Engineer: Which surface does this minibinder cover on its target, a Rieske domain-containing protein from Nitrospinaceae?

The target sequence is: MSDVKLIDLSEAPAEGEAKRVDIVHPLTEYPYRLSIYFYKNRYFVITDTCKECGASLALGEVRSPFVICSGHEHPWNFKTGLLKYDRTNSLPVYRVHVRDDGIYIEI

The starting binder is: GKLREAKKKNYFEIMDVLDKFQDDNDDKFEAGELPKPTVFFDELKKVFGDDFLGYDKEKETFEVRGIIYKVEYVLNDNYYNVIKQ

Computed backbone of the complex, before any changes:
């Protein structure tokens, strides 16, 4: 597992905001399209692409702990990755580490 | 039709209660120390009042407005879901 920096803390989202971050895995070059959220004094990172319709979550409305996708208003729990009304449907979630210089994930 | 819409509305109201219940008890759910379903049923009684018609502790089912629902477990049994019976 690699710890990869997503953003500086000065760029981190506040409660009710979303931050889109695109990175490439440092070894495999696999692209990750990610959304970052802040809620109850913790950061959460999920895949930005709504599995139901393909639209961006970072462009959607944040109603913590949910984000409403920007396409067809699918509500995803950004803590668990679960779709609100079909909890057999999930998005990838990422383990977050906060360090002195920024927000990191394990990939 | 109107019956299908009423059943959807009923389910959405139940899921809002479940979401608040899980958010209020985050620390327990994150630690894998799930509250018993009867704690969730007490919250349903508070929200639905007389529309909450009771529950079966052994089957982990409850009844709201004449429809029976069951608690099931997701994400490695760390979270609740509700399904219509």

Analyst: It covers a positively charged patch made mostly of loops. Its first helix runs past target Lys40, Arg42, Lys79, Lys84 and Arg87 and the rings of Tyr39, Phe66 and Tyr85, while a loop and a strand rest against target Thr80 and Leu82. All structures and outcomes here come from computational prediction, not from an assay.

Engineer: The first step mutates binder methionine 15 to isoleucine and glutamate 30 to tyrosine. What happens?

Analyst: The modelled interaction gets stronger, so this becomes the incumbent, the design that further mutations build on. Met15 lies against target Tyr85 and Arg87, whereas Ile15 meets Lys84 and Tyr85. Tyr30 replaces a salt bridge to target Arg42 with packing. Elsewhere, binder Asp16 and Gln22 gain hydrogen bonds to target Tyr85 and Arg87 respectively, and binder Val74 reaches target Leu82. The branched isoleucine may seat the helix better, but the mutations' effects cannot be separated.

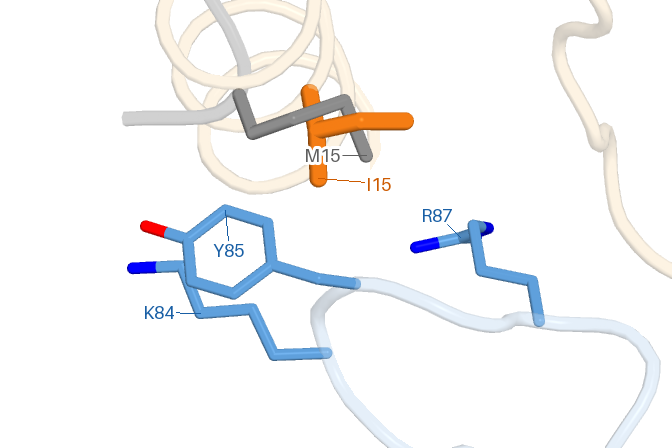
Methionine 15 to isoleucine, with the old side chain gray, the new one orange, and target Lys84, Tyr85 and Arg87 blue. These views use one predicted model apiece and draw its polar contacts as dashes; some don't hold up in repeat predictions, and the text doesn't count them.

Engineer: What about aspartate 16 to tyrosine with aspartate 26 to tyrosine?

Analyst: The modelled interaction becomes far weaker, and the incumbent stays. Asp16 pairs with target Lys84 and hydrogen-bonds to Tyr85, while Asp26 pairs with target Lys79. The variant has no reliable placement, plausibly because bulky neutral rings cannot replace those charge pairs.

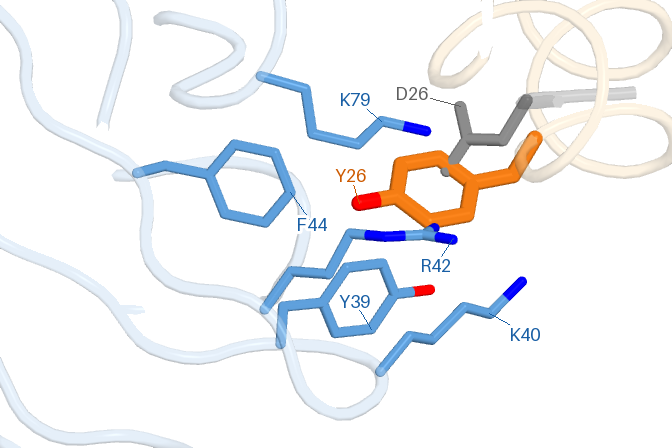
Aspartate 26 to tyrosine, with target Lys40, Arg42 and Lys79.

Engineer: And phenylalanine 12 to leucine, leucine 18 to glycine, leucine 75 to valine and tyrosine 80 to glutamine?

Analyst: They greatly weaken the modelled interaction and are dropped. In the incumbent, Phe12, Leu18 and Leu75 rest on target Tyr85, Arg87 and Leu82 respectively, and the backbone of binder Tyr80 hydrogen-bonds to that arginine. The new contacts are uncertain, but smaller side chains may thin the packing, and glycine tends to destabilize helices.

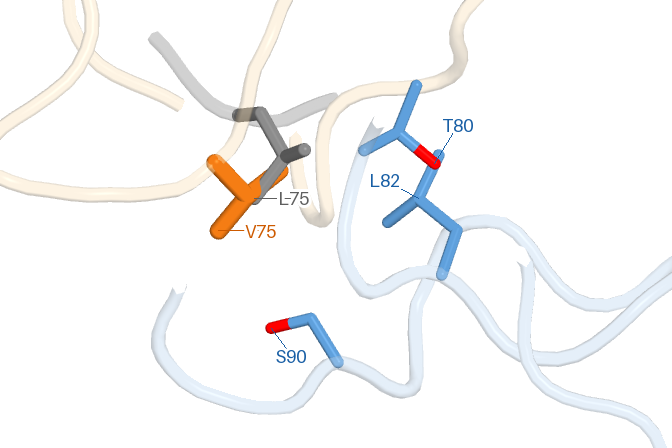
Leucine 75 to valine, with target Thr80, Leu82 and Ser90.

Engineer: Next come tyrosine 11 to valine, phenylalanine 12 to isoleucine, valine 74 to glutamate and tyrosine 80 to tryptophan.

Analyst: The modelled interaction is much weaker, so the incumbent holds. Beforehand, Phe12 lies on target Tyr85, which Tyr11 only grazes, Val74 meets target Leu82, and Tyr80 bonds through its backbone to target Arg87. Afterward, the binder's position is unclear. A charge beside the nonpolar Leu82 is one possible cause.

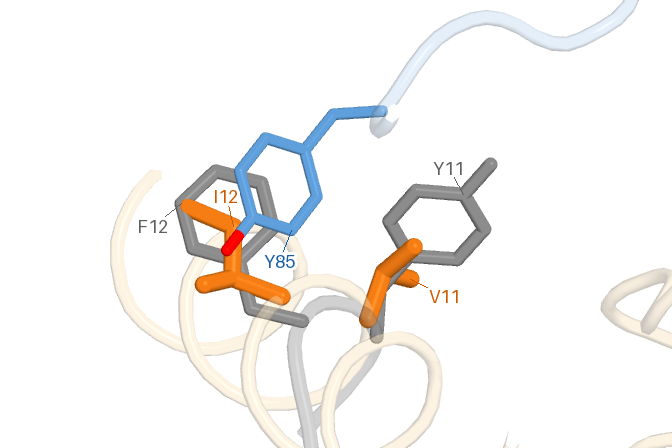
Phenylalanine 12 to isoleucine and tyrosine 11 to valine, with target Tyr85.

Engineer: How do leucine 18 to tyrosine, glutamine 22 to aspartate, aspartate 23 to threonine and valine 74 to glutamate fare?

Analyst: They give a far weaker modelled interaction and are not kept. Leu18 and Gln22 originally contact target Arg87, and Val74 touches target Leu82. Asp23 hydrogen-bonds to target Tyr39, makes a backbone hydrogen bond with Lys40, and forms salt bridges with Lys40 and Lys79. Neutral threonine probably cannot sustain that network, though there is no dependable pose to show it.

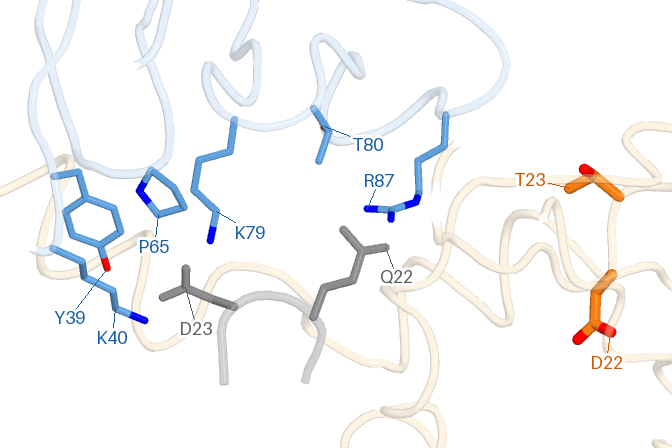
Aspartate 23 to threonine and glutamine 22 to aspartate, overlaid on the earlier pose, with target Tyr39, Lys40, Lys79 and Arg87.

Engineer: What follows from aspartate 26 to threonine and asparagine 81 to leucine?

Analyst: A large weakening of the modelled interaction, leaving the incumbent in place. Asp26 offers its charge to target Lys79, and Asn81 sits against target Arg87. The variant cannot be placed with confidence. Losing the acid may matter, as may putting a greasy leucine beside arginine.

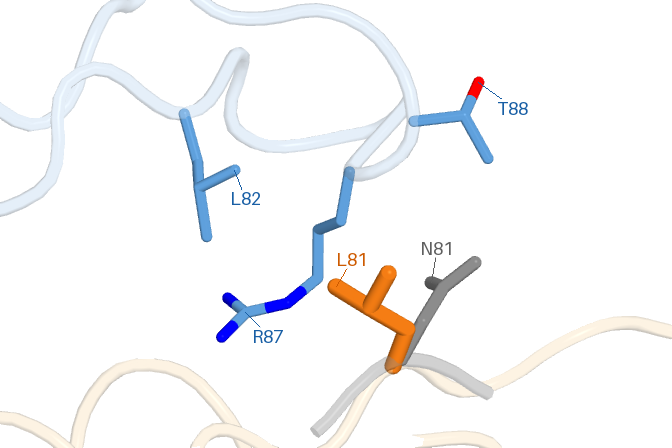
Asparagine 81 to leucine, overlaid on the earlier pose, with target Leu82, Arg87 and Thr88.

Engineer: Suppose the step is isoleucine 15 to leucine with aspartate 23 to tryptophan.

Analyst: The modelled interaction weakens sharply, and both are discarded. Ile15 lies against target Lys84 and Tyr85, and Asp23 sits among target Tyr39, Lys40 and Lys79. No trustworthy arrangement emerges for their replacements. A large uncharged ring in that polar site seems the likelier problem.

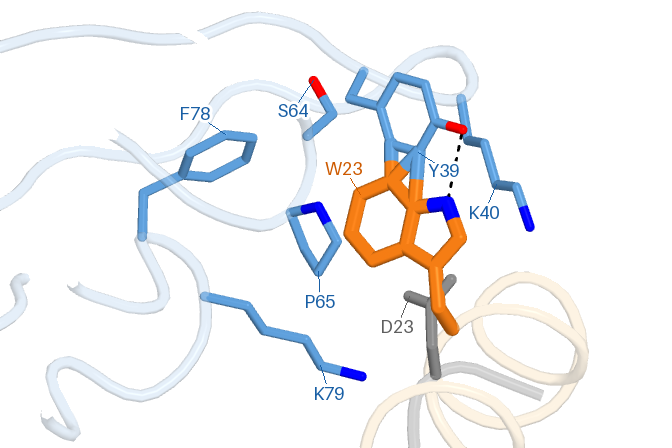
Aspartate 23 to tryptophan, with target Tyr39, Lys40 and Lys79.

Engineer: What about phenylalanine 12 to glutamate, glutamine 22 to glutamate, tyrosine 30 to glutamate and isoleucine 68 to threonine?

Analyst: The modelled interaction gets far stronger, and all four enter the new incumbent alongside Ile15. Glu12 still lies against target Tyr85. Glu22 turns a hydrogen bond with target Arg87 into a salt bridge, and Glu30 recovers the salt bridge with target Arg42 while keeping the packing. Position 68 has no consistent target contact before or after, and binder Val74 and Tyr79 lose touch with target Leu82. Better charge matching is a reasonable explanation, though no single mutation can take the credit.

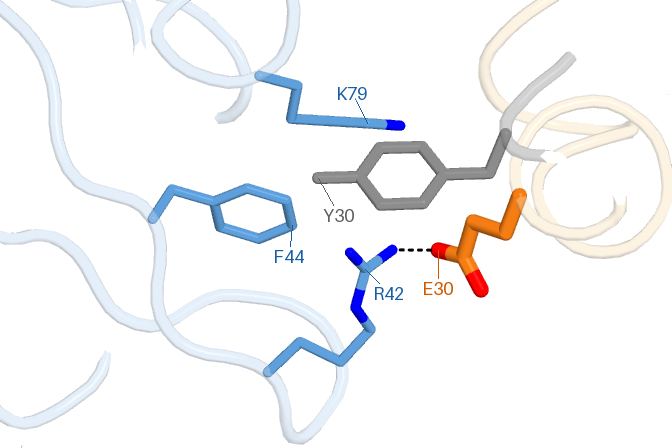
Tyrosine 30 to glutamate, with target Arg42, Phe44 and Lys79.

Engineer: And glutamate 30 to tyrosine with glutamate 63 to isoleucine?

Analyst: That makes the modelled interaction weaker, so neither is kept. Tyr30 still touches target Arg42 but gives up the salt bridge, and neither residue at binder position 63 steadily contacts the target. Binder Leu75 leaves target Thr80 and Leu82, while binder Tyr79 moves from the former to the latter. This suggests that Tyr30 is only a passenger in the first step, though it never changes alone.

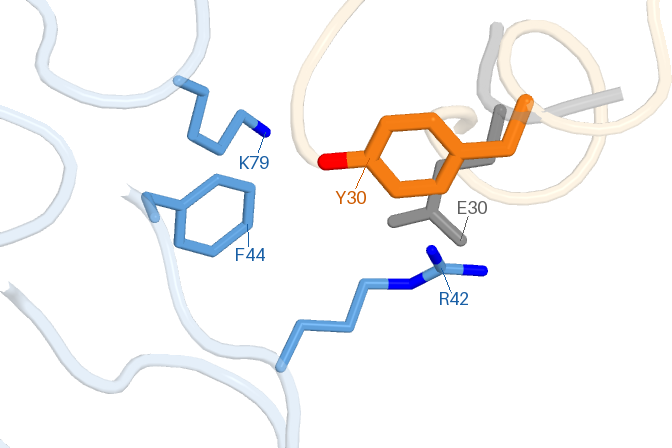
Glutamate 30 to tyrosine, with target Arg42, Phe44 and Lys79.

Engineer: Next are aspartate 19 to glutamine, glutamate 22 to tyrosine, aspartate 23 to valine and glutamate 30 to aspartate.

Analyst: The modelled interaction ends up far weaker, and the incumbent stands. Asp19 rests on target Phe66 and bridges Lys84 and Arg87. Binder Glu22 pairs with target Arg87, Asp23 with target Lys40 and Lys79, and Glu30 with target Arg42. Removing three acids and shortening another probably explains why the variant finds no convincing pose.

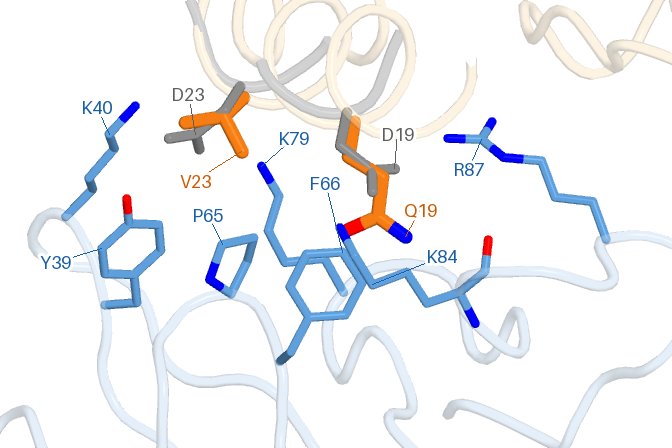
Aspartate 19 to glutamine and aspartate 23 to valine, overlaid on the earlier pose, with target Lys40, Phe66, Lys79, Lys84 and Arg87.

Engineer: How about glutamate 12 to aspartate, isoleucine 15 to valine, glutamate 22 to phenylalanine and leucine 75 to phenylalanine?

Analyst: Together they leave the modelled interaction much weaker and are set aside. Asp12, Val15 and Phe75 keep their predecessors' partners, but Phe22 loses target Arg87 and finds no steady substitute. Binder Asp19 and Asp26 lose salt bridges to target Lys84 and Lys40 respectively. Target Arg87 gains a hydrogen bond from binder Asn81 but loses the backbone one with binder Tyr80. Preserved packing apparently cannot offset the missing charge pairs.

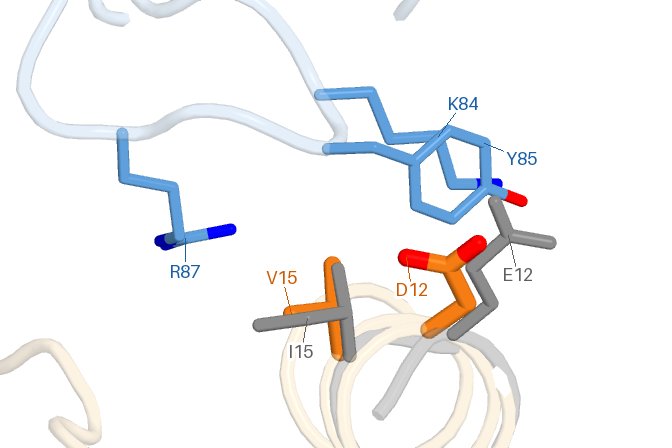
Isoleucine 15 to valine and glutamate 12 to aspartate, with target Lys84, Tyr85 and Arg87.

Engineer: What do leucine 18 to phenylalanine and glutamate 30 to phenylalanine do?

Analyst: They weaken the modelled interaction greatly, so the incumbent remains. Phe18 keeps the contact with target Arg87. Phe30 lies against target Arg42 and also Phe44, but forms no salt bridge. Binder Asp26 gains packing with target Lys79, while binder Leu75 comes off target Thr80 and Leu82. The added aromatic contact seems a poor trade.

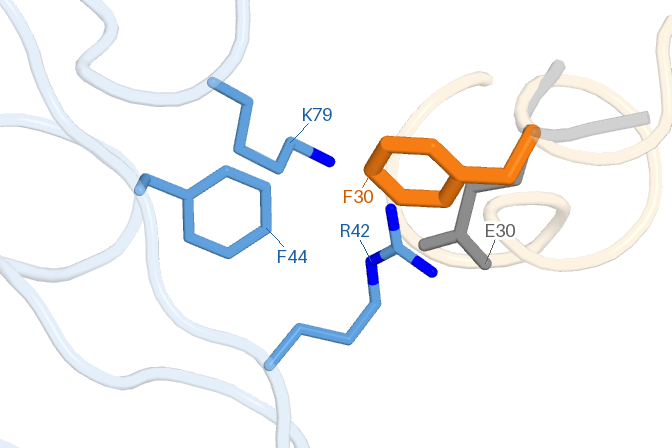
Glutamate 30 to phenylalanine, with target Arg42, Phe44 and Lys79.

Engineer: And isoleucine 15 to glutamine with aspartate 19 to tyrosine?

Analyst: A far weaker modelled interaction results, and neither carries forward. Ile15 and Asp19 both engage target Lys84, one by packing and the other by charge, and Asp19 also pairs with target Arg87. The new geometry is unresolved, but the mutations likely disturb both kinds of contact.

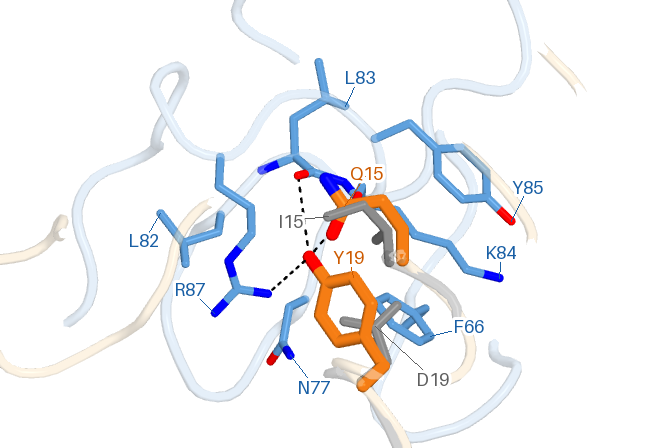
Aspartate 19 to tyrosine and isoleucine 15 to glutamine, with target Phe66, Lys84, Tyr85 and Arg87.

Engineer: What happens with glutamate 12 to aspartate and aspartate 23 to lysine?

Analyst: The modelled interaction gets much weaker, and the incumbent is unchanged. Asp12 still meets target Tyr85, but Lys23 merely brushes target Tyr39, Lys40 and Ser64, without the aspartate's hydrogen bonds or salt bridges. Binder Leu75 also loses its packing. New contacts, including a salt bridge from binder Glu30 to target Lys79, do not compensate. Repulsion between Lys23 and the target's lysines is a plausible cause.

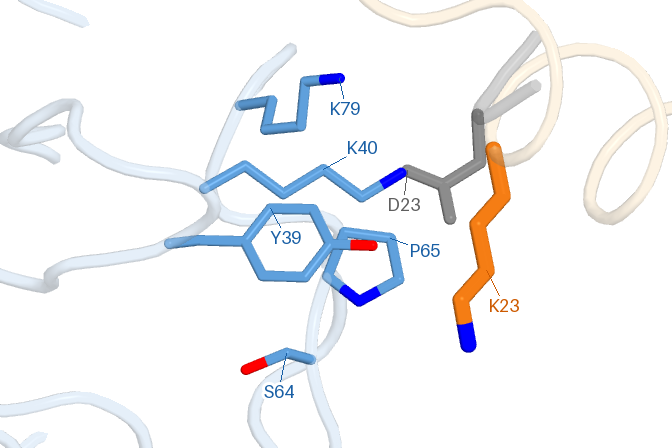
Aspartate 23 to lysine, with target Tyr39, Lys40, Ser64 and Lys79.

Engineer: Now take tyrosine 11 to histidine, aspartate 16 to alanine, aspartate 19 to glutamine and asparagine 81 to serine.

Analyst: This step sharply weakens the modelled interaction and is dropped. In the incumbent, Tyr11 and Asn81 lean on target Tyr85 and Arg87 respectively, while Asp16 and Asp19 pair with target Lys84. The variant's contacts cannot be read reliably, but taking away that lysine's acidic partners is probably costly.

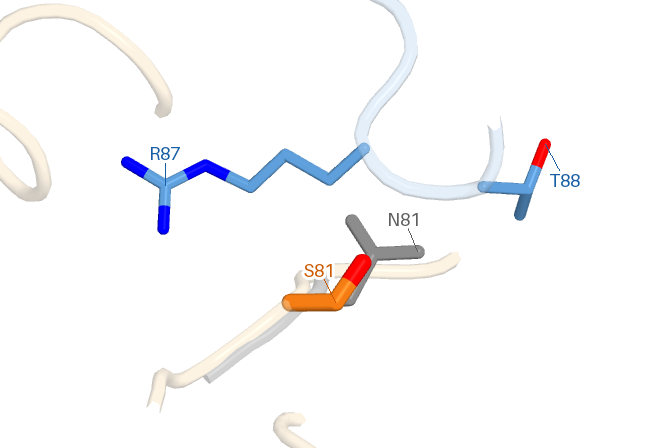
Asparagine 81 to serine, overlaid on the earlier pose, with target Arg87 and Thr88.

Engineer: What about isoleucine 15 to glutamate and glutamate 22 to aspartate?

Analyst: The modelled interaction is far weaker, so the incumbent stays. Glu15 keeps target Tyr85 but leaves Lys84 for a salt bridge with Arg87, which binder Asp22 also still pairs with. The binder shifts, Asp16 and Asp19 lose their salt bridges to target Lys84, and Asp26 loses its bridge to target Lys40. The extra acid may pull the helix out of register.

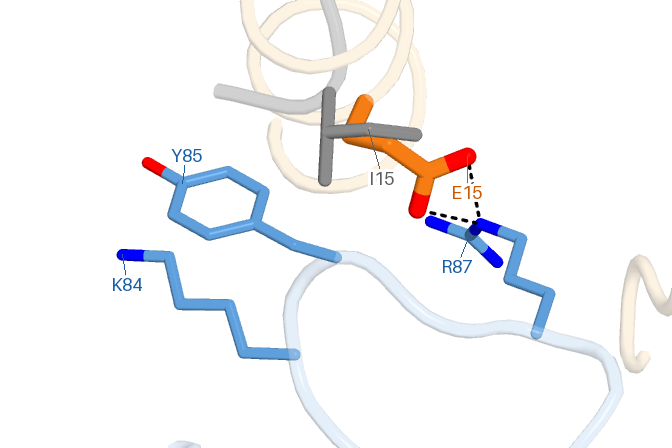
Isoleucine 15 to glutamate, with target Lys84, Tyr85 and Arg87.

Engineer: Which design comes out best overall?

Analyst: The one from the eighth step, with a confidently predicted interface and a far stronger modelled interaction than the start. It carries phenylalanine 12 to glutamate, methionine 15 to isoleucine, glutamine 22 to glutamate and isoleucine 68 to threonine, with Glu30 restored.

Its sequence is: GKLREAKKKNYEEIIDVLDKFEDDNDDKFEAGELPKPTVFFDELKKVFGDDFLGYDKEKETFEVRGITYKVEYVLNDNYYNVIKQ

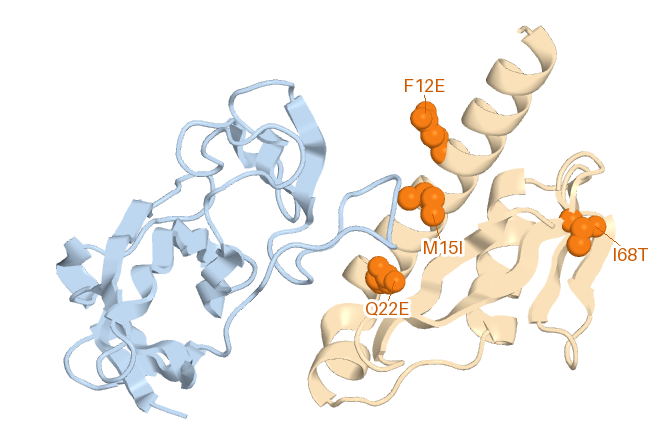
The final complex, with the target pale blue, the binder pale orange, and side chains that differ from the start as orange spheres.

Engineer: So what does this target want from a binder?

Analyst: The predictions favor a stripe of acids along one helix: Asp16 for target Lys84, Asp19 for target Lys84 and Arg87, Glu22 for target Arg87, Asp23 and Asp26 for target Lys40 and Lys79, and Glu30 for target Arg42. They also favor nonpolar Ile15 against target Lys84 and Tyr85. Binder Tyr11 and Glu12 help cover that tyrosine, binder Leu18, Tyr80 and Asn81 surround target Arg87, and binder Leu75 and Tyr79 cover the patch at target Thr80 and Leu82.

Because the mutations come in groups, each preference is an inference. Still, the predictions argue against neutralizing or reversing those acids, especially at 19 and 23, against trading salt bridges for aromatic bulk, and against making position 15 polar. Negative charge appears to help where it meets a basic partner without displacing the packing around it.